The target is the XisI protein from Armatimonas sp., possibly a single domain of it: MDSVKEIIKQILSEYVEFFGIQPNMEIEAIFDDEKGHYELLQHGWIGNRRVHGVFLHLDVKGEKIWIQHDGTSDGIATDLMEAGISPKQIILAFRSPSEREGGIFAVA

The starting binder is a nanobody of 118 residues: QVQLVESGGGLVRPGGSLRLSCAASGSTLRIRLGGWYRQAPGKQRELVARIMRSGMSGYADSVKGRFTISRDNAKNAVYLQMNSLKPEDTAVYYCNAYFLGDGLQEYWGQGTQVTVSS

A model of the two together, with the target as the first chain:
Amino acid sequence: MDSVKEIIKQILSEYVEFFGIQPNMEIEAIFDDEKGHYELLQHGWIGNRRVHGVFLHLDVKGEKIWIQHDGTSDGIATDLMEAGISPKQIILAFRSPSEREGGIFAVA
Amino acid sequence: QVQLVESGGGLVRPGGSLRLSCAASGSTLRIRLGGWYRQAPGKQRELVARIMRSGMSGYADSVKGRFTISRDNAKNAVYLQMNSLKPEDTAVYYCNAYFLGDGLQEYWGQGTQVTVSS
């Protein structure tokens, strides 16, 4: 249990470090270990356009990781698997249950 | 313990090119987030470029379009291709990398001098 949550926090912290502190943009980590919520909130400005939204949202339920939102281009699941998480522990929750069938990831 | 070894620095004329290499040794741990920073005399160390395991990369505005960061995961190495070099690029260039071990751990190389001069 705690190792899955620690892996998620380490990987998400990597994205926070990658984006760093920029004059007009911030990525903020919001981790709730008790309820199993792990989020990166992006906020700032591109020129005069406001940017505010979730970049990454993962929930831990038991030993399973529900990817509620994935703003990465290559998919956060790849990072999780390289860190030792089984694809059978990962649910692409941003896909409907029928769209999850037939892949390497868990449906629920 | 992990060690980062930089190479490829040197003296080059304005408009020239150099390719910096950074390889991790001393462990089986693989580079997660890799990057290059630079420090000119009397100035603060500044970010030049960063690259995620996936290949996603970012650049400082001052080098965008001229420098390209890349990686070879099989060699556990990160590279910086520097084109159209200018005298203001003169600095000691440092490799920086993060590894996933007991926590996310940060390491720095020893630095390699890049001098752009006519």

The site is mostly helical, with the target's Q10, E14 and E17 beside aromatic Y15 and F18, and an acidic patch at D74, D79 and E82. The nanobody meets it with all three CDR loops. Numbering runs sequentially along each chain, not by an antibody scheme. All structures and binding effects here are predicted by computation; none is measured.

Every mutation is in the binder, and each mutant is compared with the parent sequence, the best design up to that point.

## Threonine at 32

What does R32T do in CDR1? Predicted affinity decreases. In the parent sequence, R32 forms salt bridges with the target's E14, D79 and E82. Short, neutral threonine cannot make these, a plausible cost, though the mutant's placement is too uncertain to tell.

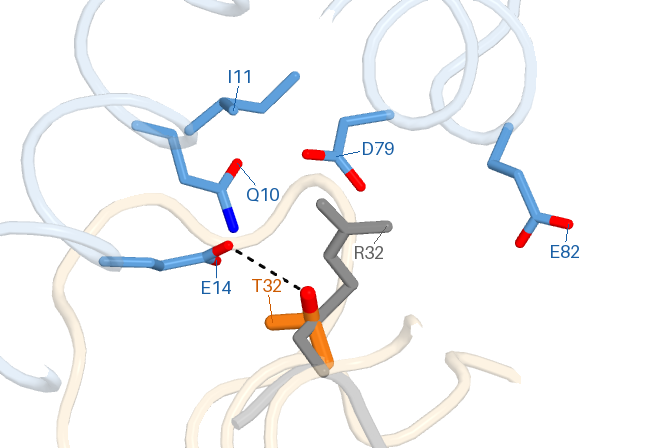
R32T near target E14, D79 and E82, with the old side chain gray, the new one orange and target residues blue. Each close-up shows one of several predicted models, with close polar atoms joined by dashes; some don't hold up in repeat predictions, and the text doesn't count them.

## Glycine at 56

How does M56G, in CDR2, fare? It is a much poorer predicted binder. Methionine lies against the target's Y15 and F18, and removing it probably leaves those rings exposed. The mutant has no reliable modelled position.

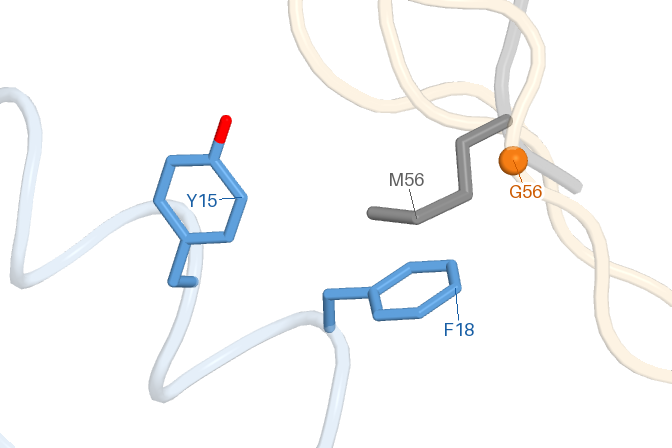
M56G beside target Y15 and F18.

## Tyrosine at 53

What if R53Y puts a ring in CDR2? Predicted binding is improved, and this becomes the parent sequence. Tyrosine gives up arginine's salt bridge with target E82 but still rests against that residue, while binder R32 gains packing with target D79. Position 53 apparently needs no charge, even facing an acid.

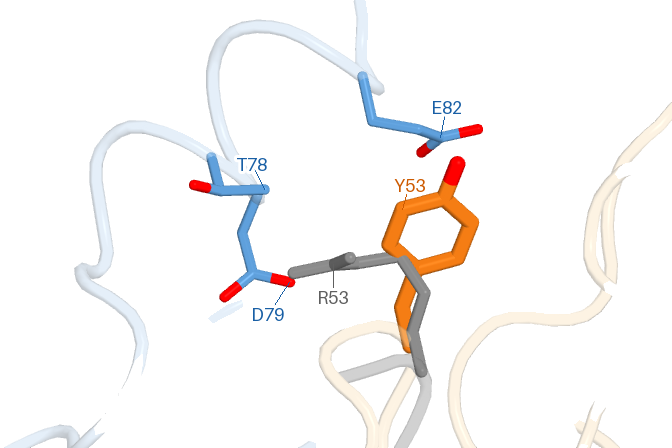
R53Y with target T78, D79 and E82.

## Positions 32 and 104

What comes of R32T+L104M, in CDR1 and CDR3? Predicted affinity decreases. T32 hydrogen-bonds to target E14 in place of arginine's salt bridges. M104 keeps leucine's contact with target S13 and also reaches E14, and binder R30 gains a hydrogen bond to the target's E82 backbone. These gains may not repay the lost charge pairing, but neither mutation is isolated here.

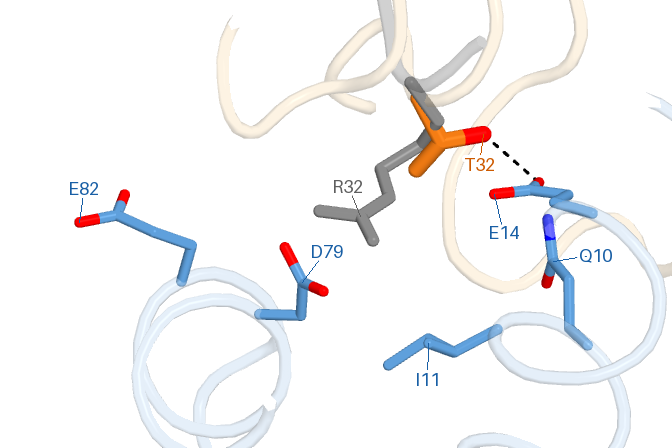
R32T with target Q10, E14, D79 and E82.

## Histidine at 56

How does M56H compare with the parent sequence? Predicted binding is reduced. Histidine finds a hydrogen bond to target S73 but abandons Y15 and F18, and binder R32 loses its packing with target D79. As with glycine, the likely cost is the greasy cover methionine gives the rings.

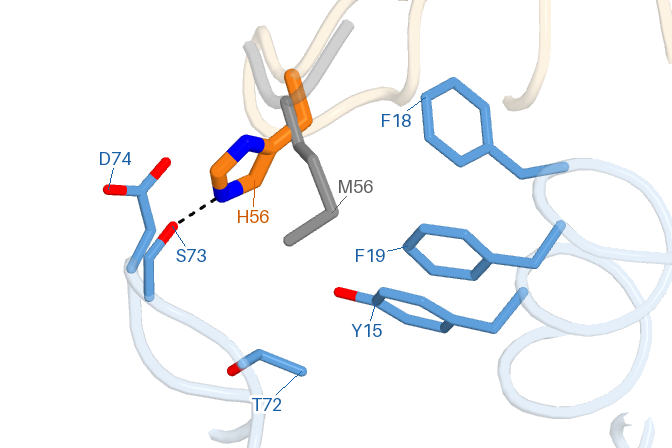
M56H among target Y15, F18, F19 and S73.

## Positions 50 and 103

What happens with R50H+G103T, in CDR2 and CDR3? The mutant is a poorer predicted binder. H50 still touches target F18 but lacks arginine's hydrogen bond to the E17 backbone. Binder G103 only grazes target Q10, threonine there makes no lasting contact, and neighboring L104 leaves target S13. Either mutation could be responsible.

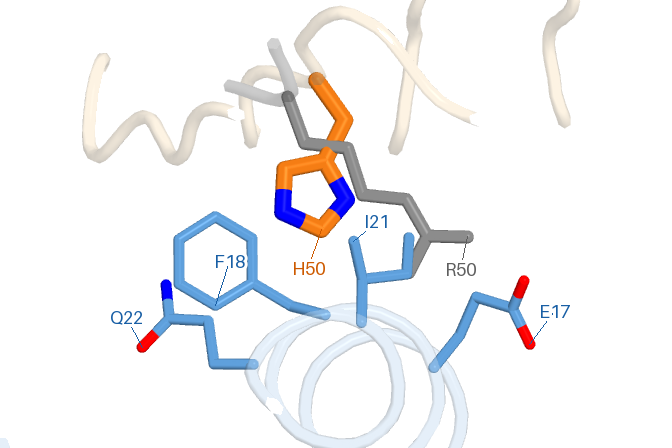
R50H near target E17 and F18.

## Positions 32 and 53

What does R32T+Y53I do across CDR1 and CDR2? Predicted affinity increases greatly, and both mutations enter the parent sequence. T32 trades the salt bridges for hydrogen bonds to target Q10 and E14. I53 nestles against target D79, E82 and A83, where tyrosine meets only E82.

Elsewhere, the binder's L33 backbone bonds to target E14 and R30 to the target's E82 backbone. Binder L33 slips off target F18, and S54 shifts from target D74 to T78. Since earlier mutants containing R32T lose ground, the two compact side chains may work together, but Y53I is never tested alone.

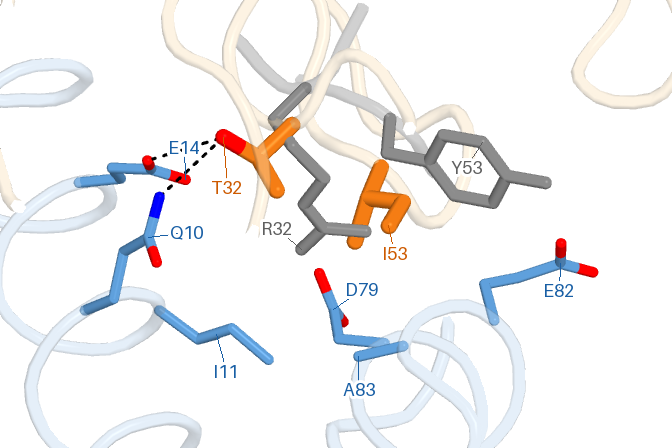
R32T+Y53I with target Q10, E14, D79, E82 and A83.

## Leucine at 32

What follows from T32L? Predicted binding is sharply reduced. Leucine touches target Q10, I11 and E14 but has no hydroxyl for threonine's hydrogen bonds. Binder L33 loses its backbone bond to target E14, and I53 and L104 lose target A83 and S13. New contacts form, including binder L33 with target F18, but they apparently cannot replace the polar network.

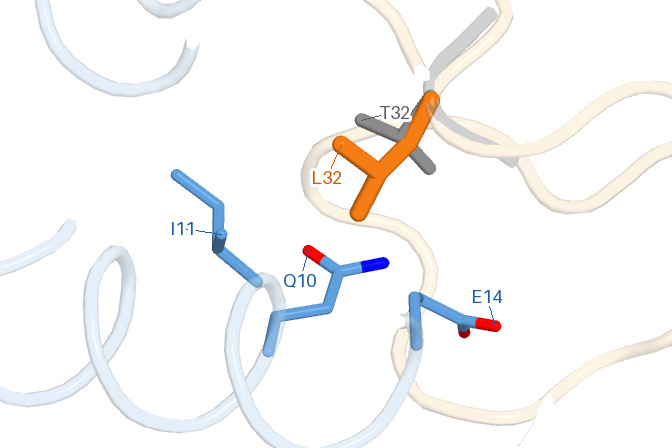
T32L against target Q10, I11 and E14.

## Positions 33 and 57

How does L33R+S57T, in CDR1 and CDR2, perform? It is a far poorer predicted binder, with no dependable placement. In the parent sequence, L33 lies along target E14 and E17, while S57 just brushes target F18. Arginine might disturb that close fit despite the nearby acids, though S57T could also contribute.

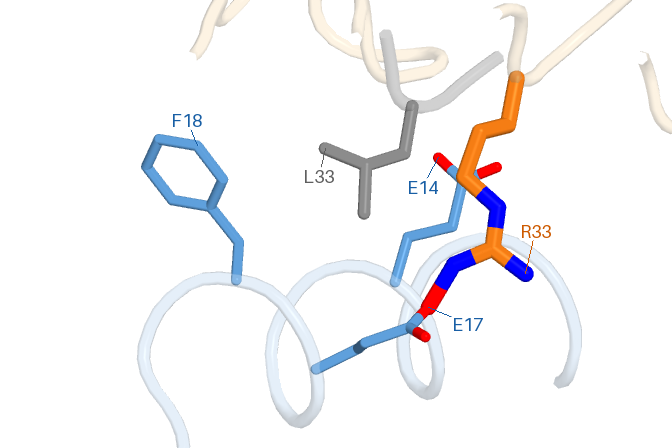
L33R near target E14, E17 and F18.

## Methionine at 54

What is the effect of S54M in CDR2? Predicted affinity decreases steeply. Serine tucks against target T78 and D79 and hydrogen-bonds to D79. Methionine may be too long for this space, although the mutant's position is unresolved.

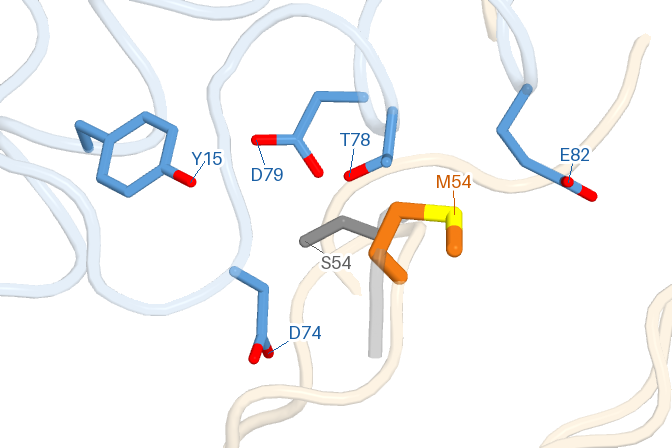
S54M near target D74, T78 and D79.

## Positions 58 and 101

What if G58K+G101Q adds side chains to CDR2 and CDR3? Predicted binding is greatly reduced, and the modelled arrangement is unreliable. In the parent sequence, G58 skims target F18 and the G101 backbone bonds to target Q10. Replacing either glycine could crowd the interface or bend a loop differently.

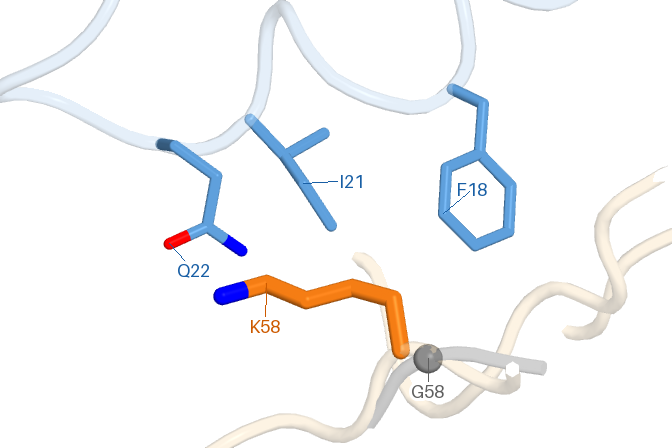
G58K near target F18, I21 and Q22, with the mutant laid onto the parent's pose.

## Positions 99 and 104

Where does F99Y+L104F, both in CDR3, lead? It gives a much poorer predicted binder that cannot be placed with confidence. The parent's F99 bonds to target Q10 through its backbone, and L104 leans on target S13. An added hydroxyl or a bulkier ring might unsettle the loop, but the contacts do not say which.

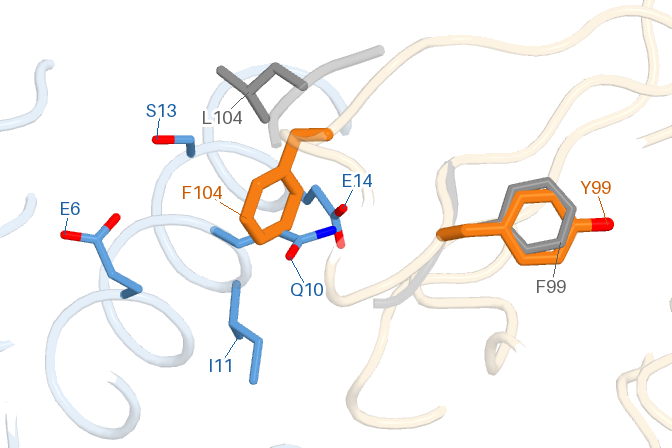
F99Y+L104F near target Q10, S13 and E14, with the mutant laid onto the parent's pose.

## Phenylalanine at 52

How does M52F play out in CDR2? Predicted affinity decreases markedly. Phenylalanine touches the same target residues as methionine: E14, Y15 and F18. However, binder L33 loses its backbone bond to target E14 and its contact with E17. The rigid ring may push CDR1 out of place, outweighing the relief of an unfavorable approach between binder E106 and target E17.

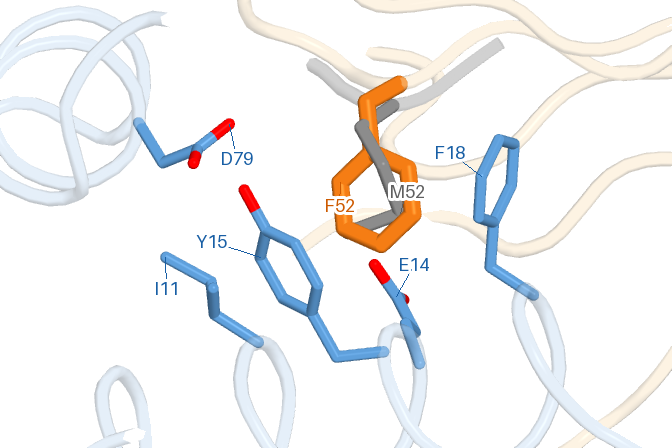
M52F among target E14, Y15 and F18.

## Aspartate at 50

What does the charge reversal R50D do? Predicted binding is strongly reduced. In this parent sequence, R50 lies against target F18 and I21 and bonds to the F18 backbone. The mutant docks differently, with D50 forming a salt bridge to target R95 and touching the target's own G103 and I104. Aspartate is probably too short and too negative for the original acidic site.

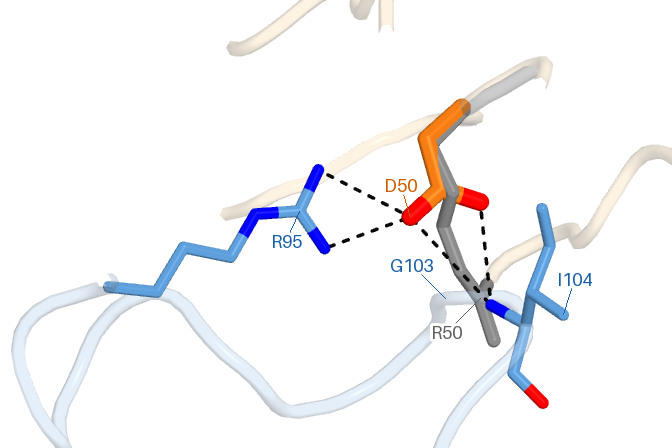
R50D with target R95, G103 and I104, with the old binder laid onto the new pose.

## Positions 32 and 51

What results from T32K+I51Y, in CDR1 and CDR2? The mutant is a far poorer predicted binder, and its location is uncertain. The parent's T32 bonds to target Q10 and E14, whereas I51 hardly meets target F18. Lysine may overshoot threonine's partners, or tyrosine may distort CDR2; the effects cannot be separated.

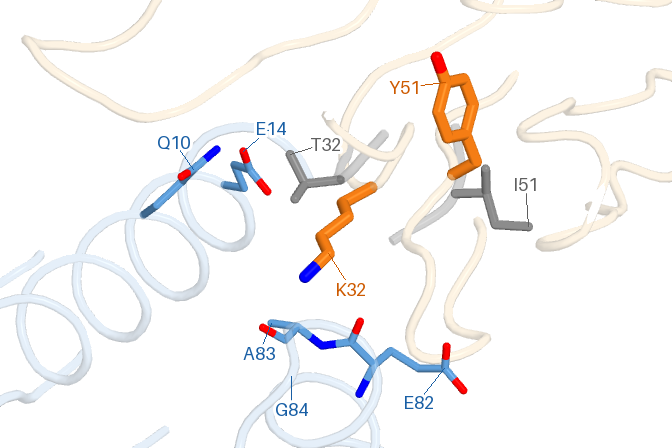
T32K+I51Y near target Q10, E14 and E82, with the mutant laid onto the parent's pose.

## Glycine at 54

What happens when S54G removes a side chain? Predicted affinity increases, and the mutation joins the parent sequence. Serine's packing with target T78 and D79 goes, but glycine bonds to D79 through its backbone, and binder L33 regains target F18. Together with the methionine result, this suggests a tight spot that favors minimal bulk.

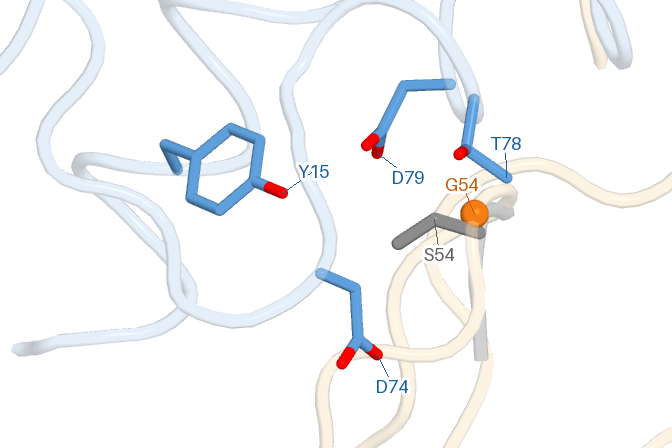
S54G beside target T78 and D79.

## Lysine at 52

How does M52K fare? Predicted binding is greatly reduced. Lysine keeps target Y15 and F18 and adds a salt bridge to D79, but loses E14. Binder L33 also gives up target F18 and its backbone bond to E14. Burying a charge may be costly, and both replacements of M52 disturb L33, suggesting that methionine helps seat CDR1.

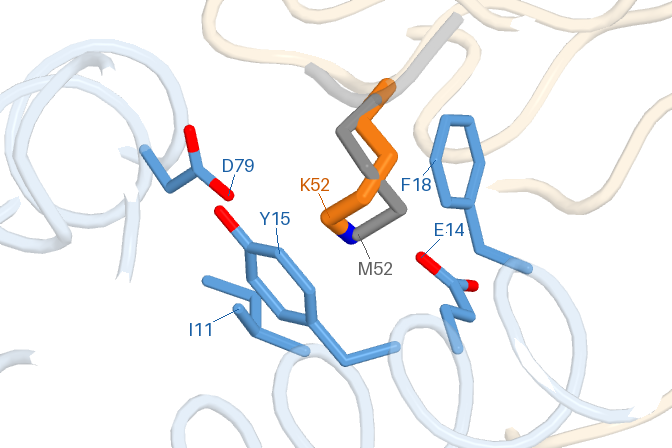
M52K with target E14, Y15, F18 and D79.

## What the target wants

The best design carries R32T+R53I+S54G. It is a much better predicted binder than the start, with a confidently modelled interface.

Its sequence is: QVQLVESGGGLVRPGGSLRLSCAASGSTLRITLGGWYRQAPGKQRELVARIMIGGMSGYADSVKGRFTISRDNAKNAVYLQMNSLKPEDTAVYYCNAYFLGDGLQEYWGQGTQVTVSS

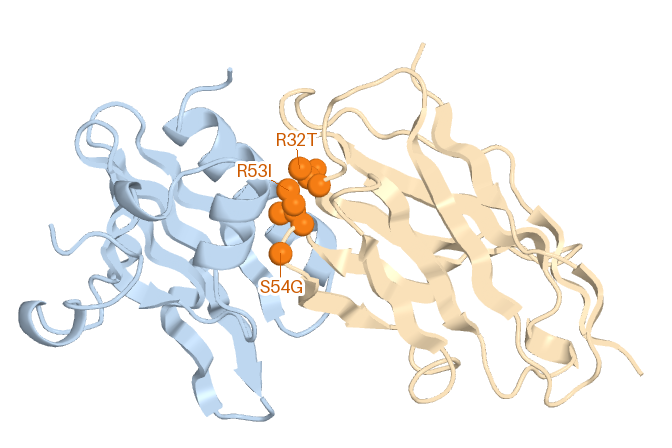
The final complex, with the target pale blue, the binder pale orange and side chains that differ from the start as orange spheres.

The predictions favor flexible, nonpolar cover for the target's Y15 and F18, supplied by binder M52 and M56. Binder L33 and R50 adjoin this patch, with L33 bonding to target E14 through its backbone and the long, positive R50 pairing with target E17.

Around the target's Q10, E14, D79 and E82, they favor compact residues: hydrogen-bonding threonine at binder position 32 together with branched isoleucine at 53, and glycine at 54. Binder R30 and framework N73 add polar contacts to target E82. CDR3 holds target Q10 through the backbones of F99, G101 and G103, while L100 and L104 touch target A83 and S13. No mutant altering that loop improves predicted binding, though each carries two mutations.

The predictions argue against leucine at binder position 32, an acid at 50, a ring or charge at 52, bulk at 54, and glycine or histidine at 56. Although this surface is acidic, close fit and well-placed hydrogen bonds appear to matter more than added positive charge.